# Mutating a nanobody against a Burkholderiales ATPase

The target is an ATPase with chaperone activity from Burkholderiales, possibly just one domain of it. Its binding site is a leucine-rich helical surface next to a polar loop.

Target sequence: MDGEDQQTEIPPSFLALYADARQRLREPLAVVRQRYELCEDLAQLLTGQALALSQGGSVGDQEVLQRCLAGLRSADSGLSGDEAGWTVQRLAELLGWGWIETGTRAD

Starting nanobody sequence: EVQLVESGGGVVQPGGSLRLSCAASGFTFRDYILYWYRQAAGIERELIARIYPSGLTEYVDSVKGRFTISRDNSENTMYLQMNSLRAEDTGLYYCAAKDLFYERREDEMYWGQGTLVTVSS

Structure prediction before any mutation:
């Protein structure tokens, strides 16, 4: 029936944000789909701004992504920390940039 | 220069309706997350609704089913339709827009000056 072809497949990487250790979703599938679509839409819309900032020459690709991550992790973004991380990883994929989320660095 | 200007506030009876507008200049509304906040006297400003560039909307529980946020990118304008107004909805209503890439702004948010809504009880 036509219902199954009307819905975007949710990537396993996004489903994992909502799965417990036994692979059960912690929220109904419809809720997880809504969250996925939000994050995917944000990643795609941000590609233009991210590229423009990088092409300005003073900010490298990794710094652009880190700034975006910080913005999406702010309290008013509406995303969880895990969703923000997924969104920035997706943004990097769309742009063809490598992305390693930077932790605390030792000298 | 980014400017946000709210309009449409006024005095209404409980149960009444108002429609607020927020007109933007100096940036393309289409690419921003947009918000309505409100501030009652003596209380911190609180988020009530946001709308993503995709058109997806989110509301705090106290306004769900009564308020509707929308955007018209061709007119660079955002709206808040407020129905079934109650006394606790009285306050100063602000529109805001979020800059995600951390240009040299102190709070990453652009704010309007606010429009007053008074619901007599």
């Amino acid at each position: 029936m036509d219902g199954e072809d009307q819905q975007t497949e949710i990537p396993p990487s996004f489903l994992a944000l909502y799965a417990d250790a036994r692979q059960r979703l912690r929220e109904p599938l419809a809720v997880v789909r809504q969250r996925y679509e939000l994050c995917e839409d944000l990643a795609q819309l941000l590609t233009g701004q991210a590229l423009a900032l990088s092409q300005g020459g003073s900010v490298g690709d990794q710094e652009v992504l880190q700034r975006c991550l910080a913005g999406l992790r702010s309290a008013d973004s509406g995303l969880s920390g895990d969703e923000a991380g997924w969104t920035v990883q997706r943004l990097a994929e769309l742009l063809g940039w490598g992305w390693i989320e930077t932790g605390t660095r030792a000298d | 220069e980014v400017q946000l200007v709210e309009s449409g506030g006024g005095v209404v009876q409980p149960g009444g309706s108002l429609r607020l507008s927020c007109a933007a200049s100096g940036f393309t509304f289409r690419d921003y997350i947009l918000y309505w906040y409100r501030q009652a006297a003596g209380i911190e400003r609180e988020l009530i609704a946001r709308i993503y560039p995709s058109g997806l909307t989110e509301y705090v529980d106290s306004v769900k089913g009564r308020f509707t946020i929308s955007r018209d990118n061709s007119e660079n304008t955002m709206y808040l339709q407020m129905n079934s107004l109650r006394a606790e909805d009285t306050g100063l209503y602000y529109c805001a827009a979020k800059d995600l890439f951390y240009e040299r702004r102190e709070d990453e948010m652009y704010w309007g000056q606010g429009t007053l809504v008074t619901v007599s009880s």

All structures and outcomes here come from a structure prediction model rather than measurement, and real binding may differ. Residues are numbered sequentially along each chain.

The nanobody has three binding loops, CDR1 to CDR3. At the start, CDR3 places L100 and F101 among the target's helices, with F101 contacting target L46, Q49, A50, L53, V64 and C68. CDR2 lies across target L38 and L42, while binder Y35 and Y37 hydrogen-bond to D76 in the target's loop. Every mutation is in the binder.

Trial 1. Y52M and L100M introduce two methionines. Y52 rests on target L38 and L42 and hydrogen-bonds to the S77 backbone, while L100 contacts target L46 and L72. The variant ranks worse than the start. The model cannot place it reliably. Methionine lacks tyrosine's hydroxyl and is more flexible than leucine, so either mutation could be responsible.

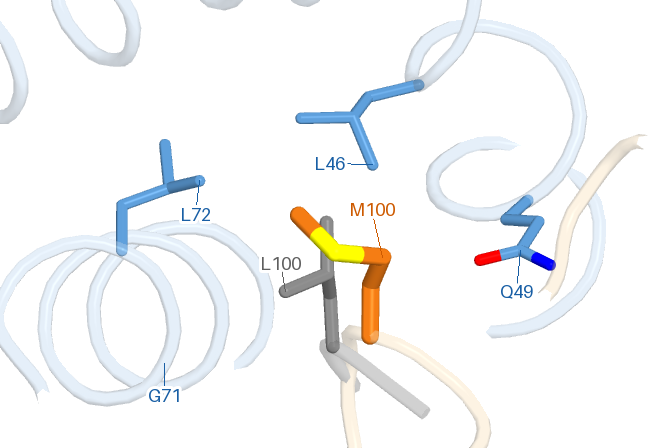
L100M beside target L46, Q49, G71 and L72, with the old side chain gray, the new one orange and target residues blue. In every panel, a dashed line is a polar contact in that particular model; the description keeps to bonds found in a majority of the models.

Trial 2. R50L replaces a CDR2 arginine that grazes target D76, S77 and G78. Predicted affinity decreases, and the start remains the best design so far. No dependable bound structure emerges, but a positive, hydrogen-bonding side chain probably suits this acidic loop better than leucine does.

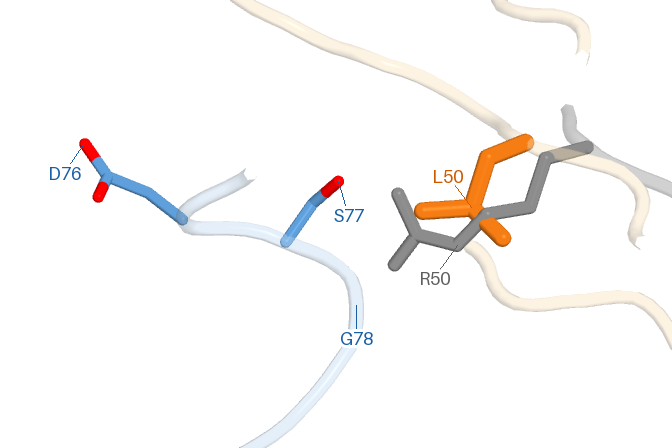
R50L next to target D76, S77 and G78.

Trial 3. L56T changes a CDR2 contact with target Q34 and L38, and K98I replaces a CDR3 lysine that hydrogen-bonds to target S74 and touches S77. The pair ranks better and is carried forward. T56 keeps the L38 contact, while I98 only skims target G71 and S74. Elsewhere, binder R50 settles against target S77, binder L100 and F101 gain backbone hydrogen bonds to target C68 and R67 respectively, and binder S54 eases off target D41. A small reseating of the nanobody may explain the gain, though this trial cannot assign it to either mutation.

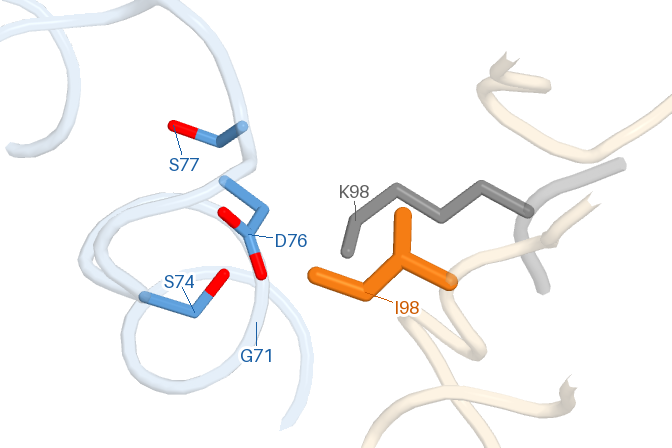
K98I with target G71, S74, D76 and S77.

Trial 4. D31L alters a CDR1 aspartate lying against target Q49, and S54G removes a CDR2 side chain in light contact with target D41 and L45. Predicted affinity decreases sharply. The binding geometry is uncertain, so contacts offer no explanation, although glycine might loosen CDR2.

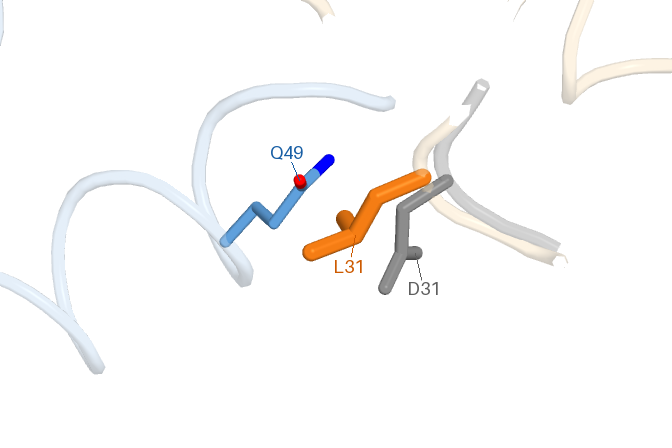
D31L near target Q49, overlaid on the earlier design's pose.

Trial 5. S54D is paired with L100V. S54 sits at the edge of target D41 and L45, while L100 contacts target L46, G71 and L72 and shares a backbone hydrogen bond with C68. This variant ranks far worse and has no reliable placement. The new aspartate may repel target D41, and valine may be too short to reach the target's leucines.

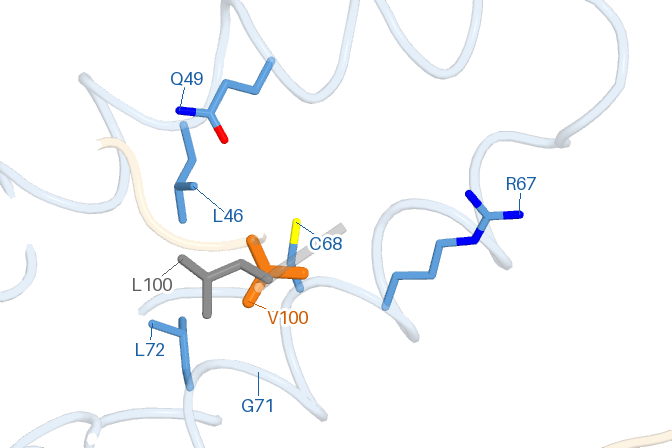
L100V among target L46, Q49, R67, C68, G71 and L72.

Trial 6. D31G removes the side chain touching target Q49, and Y102A trims a CDR3 tyrosine that only brushes target R67. Predicted affinity increases greatly, and both mutations join the best design so far. G31 makes a backbone hydrogen bond to Q49, while A102 stays marginal. Binder Y32 and S54 gain contact with target Q49 and D41 respectively, and binder R50 loses target G78. Glycine may let CDR1 approach more closely, or shedding a little-used ring may help CDR3; the two effects are not separated.

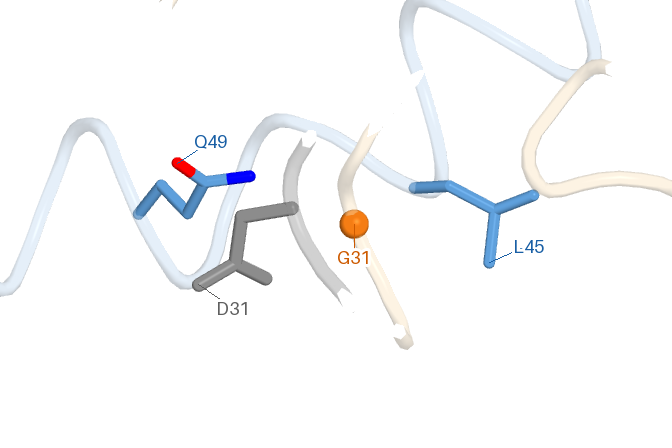
D31G beside target L45 and Q49.

Trial 7. E58R reverses the charge of a CDR2 glutamate that forms a salt bridge with target R35, and E103Y replaces a CDR3 glutamate lying against target R67. The result ranks far worse. Its contacts cannot be trusted, but lost charge complementarity is a likely cause: two target arginines lose acidic neighbors, and R35 would face another positive charge.

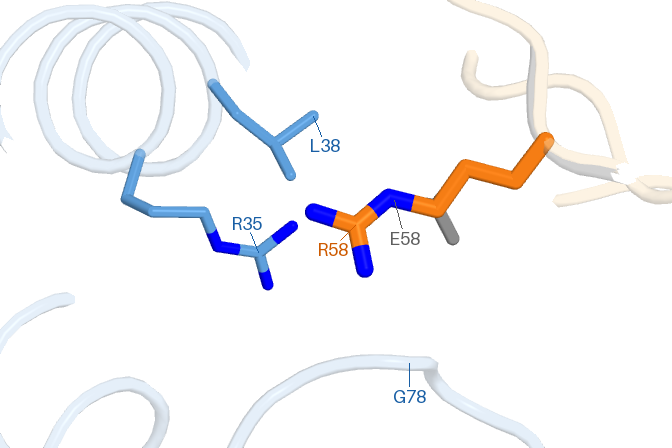
E58R with target R35, L38 and G78, superimposed on the earlier design's pose.

Trial 8. Y52Q acts alone on the CDR2 tyrosine, which now contacts target L38 and L79 and hydrogen-bonds to the S77 backbone. There is a large decrease in predicted affinity, and the model finds no convincing arrangement. Glutamine can form hydrogen bonds, but it probably cannot cover the leucines and reach the loop as tyrosine does.

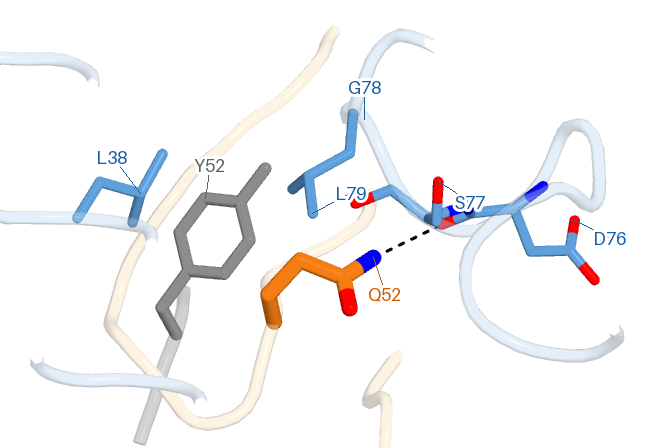
Y52Q among target L38, D76, S77, G78 and L79.

Trial 9. Y32N changes the CDR1 ring resting on target Q49. R50T shortens the arginine that now hydrogen-bonds to the target's D76 backbone and touches S77. Together they rank far worse. N32 hardly reaches Q49 and T50 makes no consistent target contact, although binder I98 gains one with target G71. Both replacements seem too short to do their predecessors' work.

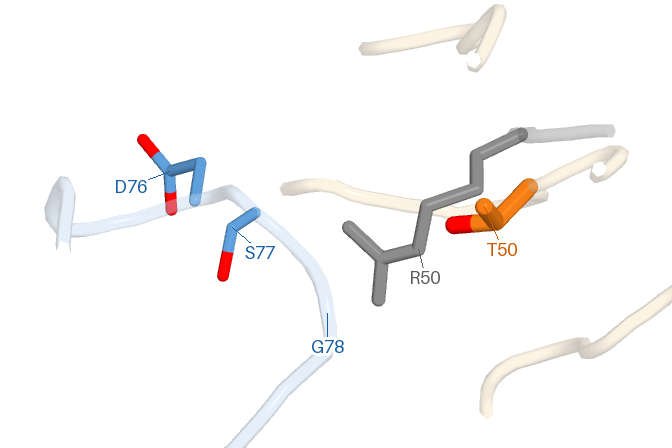
R50T beside target D76, S77 and G78.

Trial 10. Y32W and L100F enlarge two side chains, the first against target Q49 and the second against target L46, G71 and L72. Predicted affinity decreases substantially. W32 makes only glancing contact with Q49. F100 keeps G71, L72 and the backbone hydrogen bond to target C68, but loses L46. The larger rings may fit poorly, since added hydrophobic surface helps only where its shape matches the target.

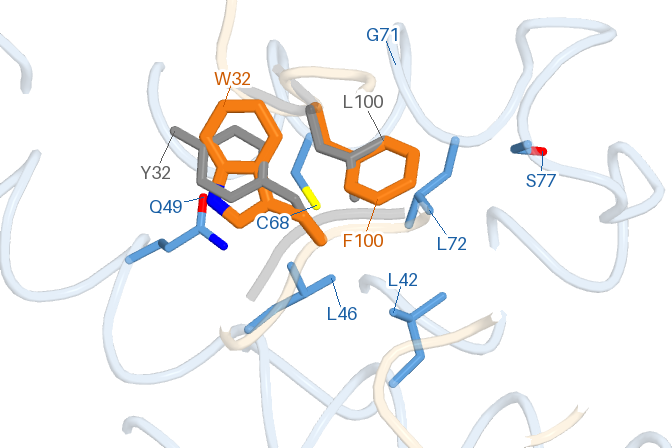
L100F and Y32W with target L42, L46, Q49, C68, G71, L72 and S77.

Trial 11. S54W puts tryptophan where serine touches target D41, and R105Y replaces a CDR3 arginine in faint contact with target A70 and S74. The design ranks far worse, with no well-defined complex. Tryptophan may crowd the helix, or the arginine may matter more than its sparse contacts suggest.

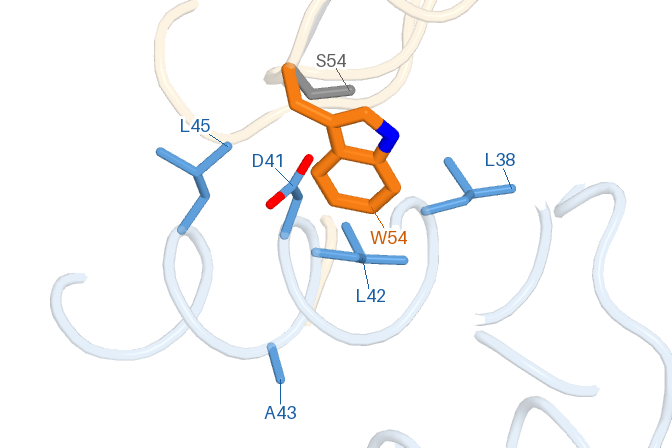
S54W near target L38, D41, L42, A43 and L45, laid onto the earlier design's pose.

Trial 12. R50E reverses the charge of the residue that hydrogen-bonds to the target's D76 backbone and lies against S77. Predicted affinity decreases steeply. The placement is unresolved, but glutamate would plausibly be repelled by D76. Together with R50L, this single mutation points to a preference for arginine here.

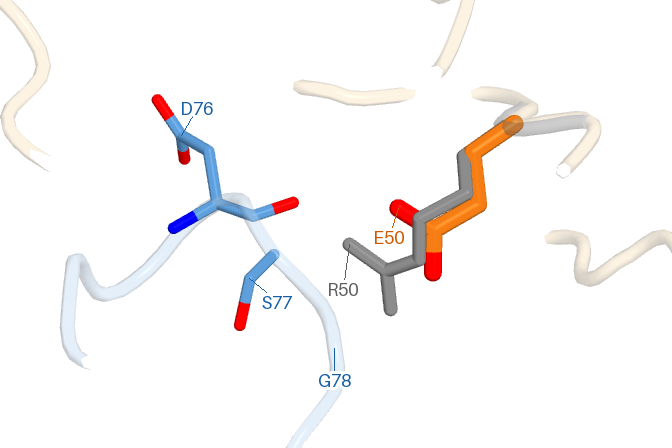
R50E with target D76, S77 and G78, shown on the earlier design's pose.

Trial 13. I98K restores the starting lysine in place of an isoleucine that scarcely meets target G71 and S74. It ranks better and becomes the best design so far. K98 hydrogen-bonds to S74 and the G71 backbone, while binder G31 loses its hydrogen bond to target Q49 and binder Y32 loses its contact there. Lysine's amine probably suits the oxygen atoms at this helix end. That suggests L56T drove the gain in trial 3, although the surrounding sequence has since changed.

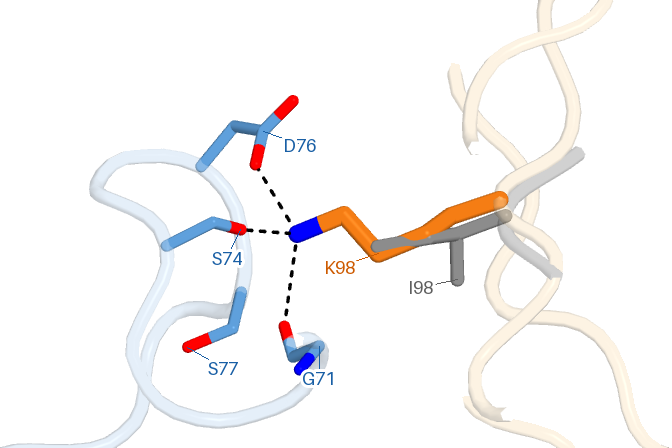
I98K next to target G71, S74, D76 and S77.

Trial 14. G31L and S54R enlarge two residues with only slight contacts, G31 with target L46 and Q49, and S54 with target L38, D41 and L45. Predicted affinity decreases. Both new side chains reach target L45, and L31 also meets Q49, but binder T56 and R105 lose their contacts with target L38 and S74 respectively. The extra bulk may shift the nanobody away from more useful interactions.

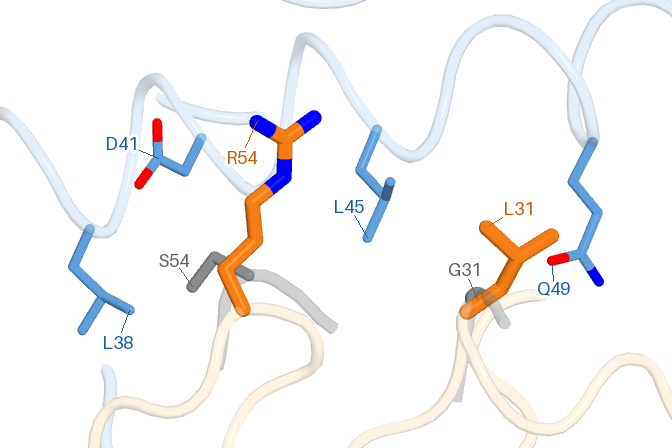
G31L and S54R beside target L38, D41, L45 and Q49.

Trial 15. S54L changes only the serine bordering target L38, D41 and L45. Predicted affinity is essentially unchanged, and serine stays. L54 lies against D41 and L45, while binder K98 loses its hydrogen bond to the target's G71 backbone. The gain and loss may cancel, and position 54 appears to have room for a moderately larger side chain.

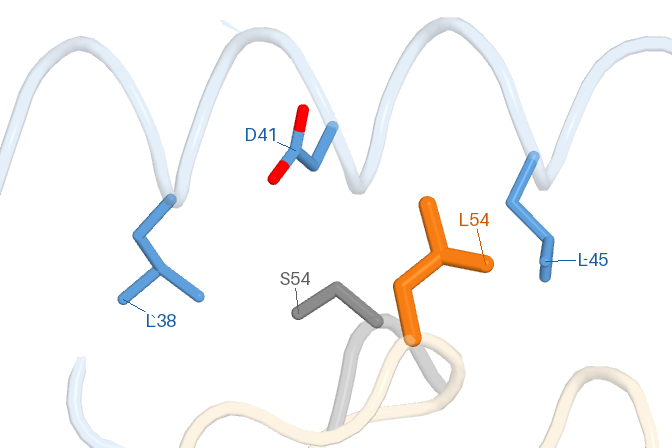
S54L with target L38, D41 and L45.

Trial 16. L100D and R105N alter CDR3, where L100 sits against target L46, G71 and L72, and R105 now rests on target S74. The variant ranks far worse, and the model gives it no trustworthy position. Burying a carboxylate among leucines is probably costly because it must shed water without finding a partner, though R105N may contribute too.

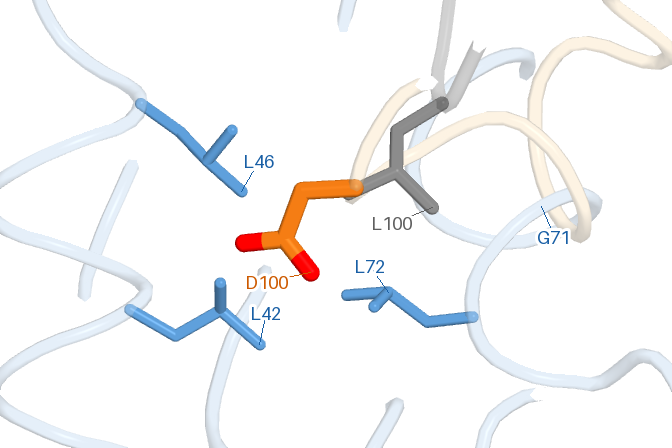
L100D among target L42, L46, G71 and L72, overlaid on the earlier design's pose.

Trial 17. L100R and R105Q replace the same leucine, against target L46, G71 and L72, and the same arginine, against target S74. A large decrease in predicted affinity follows, again without a clear binding geometry. This hydrophobic patch seems to disfavor either charge, but both trials also remove R105, so the cause remains open.

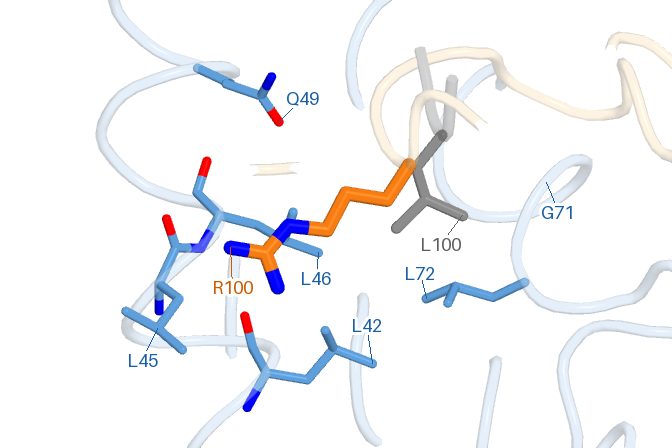
L100R with target L42, L45, L46, Q49, G71 and L72, superimposed on the earlier design's pose.

The best design overall is the one from trial 13. It differs from the start by D31G, L56T and Y102A, ranks far better, and has a confidently predicted interface.

Final sequence: EVQLVESGGGVVQPGGSLRLSCAASGFTFRGYILYWYRQAAGIERELIARIYPSGTTEYVDSVKGRFTISRDNSENTMYLQMNSLRAEDTGLYYCAAKDLFAERREDEMYWGQGTLVTVSS

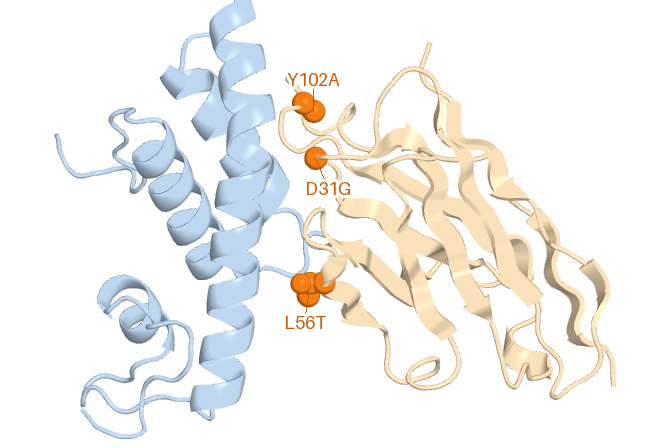
The whole final complex, with the target pale blue, the binder pale orange and the side chains that differ from the start as orange spheres.

The predictions favor a binder that meets this target's helices with hydrophobic side chains of the right shape. Binder L100 and F101 cover the patch around target L46, C68 and L72, while binder Y52 and P53 cover target L38, L42 and L45. Tyrosine suits position 52 because it also hydrogen-bonds to the target's loop. Every replacement of L100 ranks worse, though each comes with a second mutation.

Around that loop, the predictions favor hydrogen-bond donors: binder R50, Y35 and Y37 at target D76, and binder K98 at target S74, with R105 alongside. Binder glutamates E58 and E103 complement target R35 and R67. Single mutations support R50, Y52 and K98, whereas the case for Y35, Y37, P53 and F101 rests on modelled contacts alone.

At the margins, the favored combination is small: glycine at 31, threonine at 56 and alanine at 102, with serine or leucine at 54. The predictions argue against an acidic residue at 50 or losing the ring at 52. With less certainty, because the mutations come in pairs, they also argue against charge or a different shape at 100, a positive residue facing target R35, and added bulk in CDR1.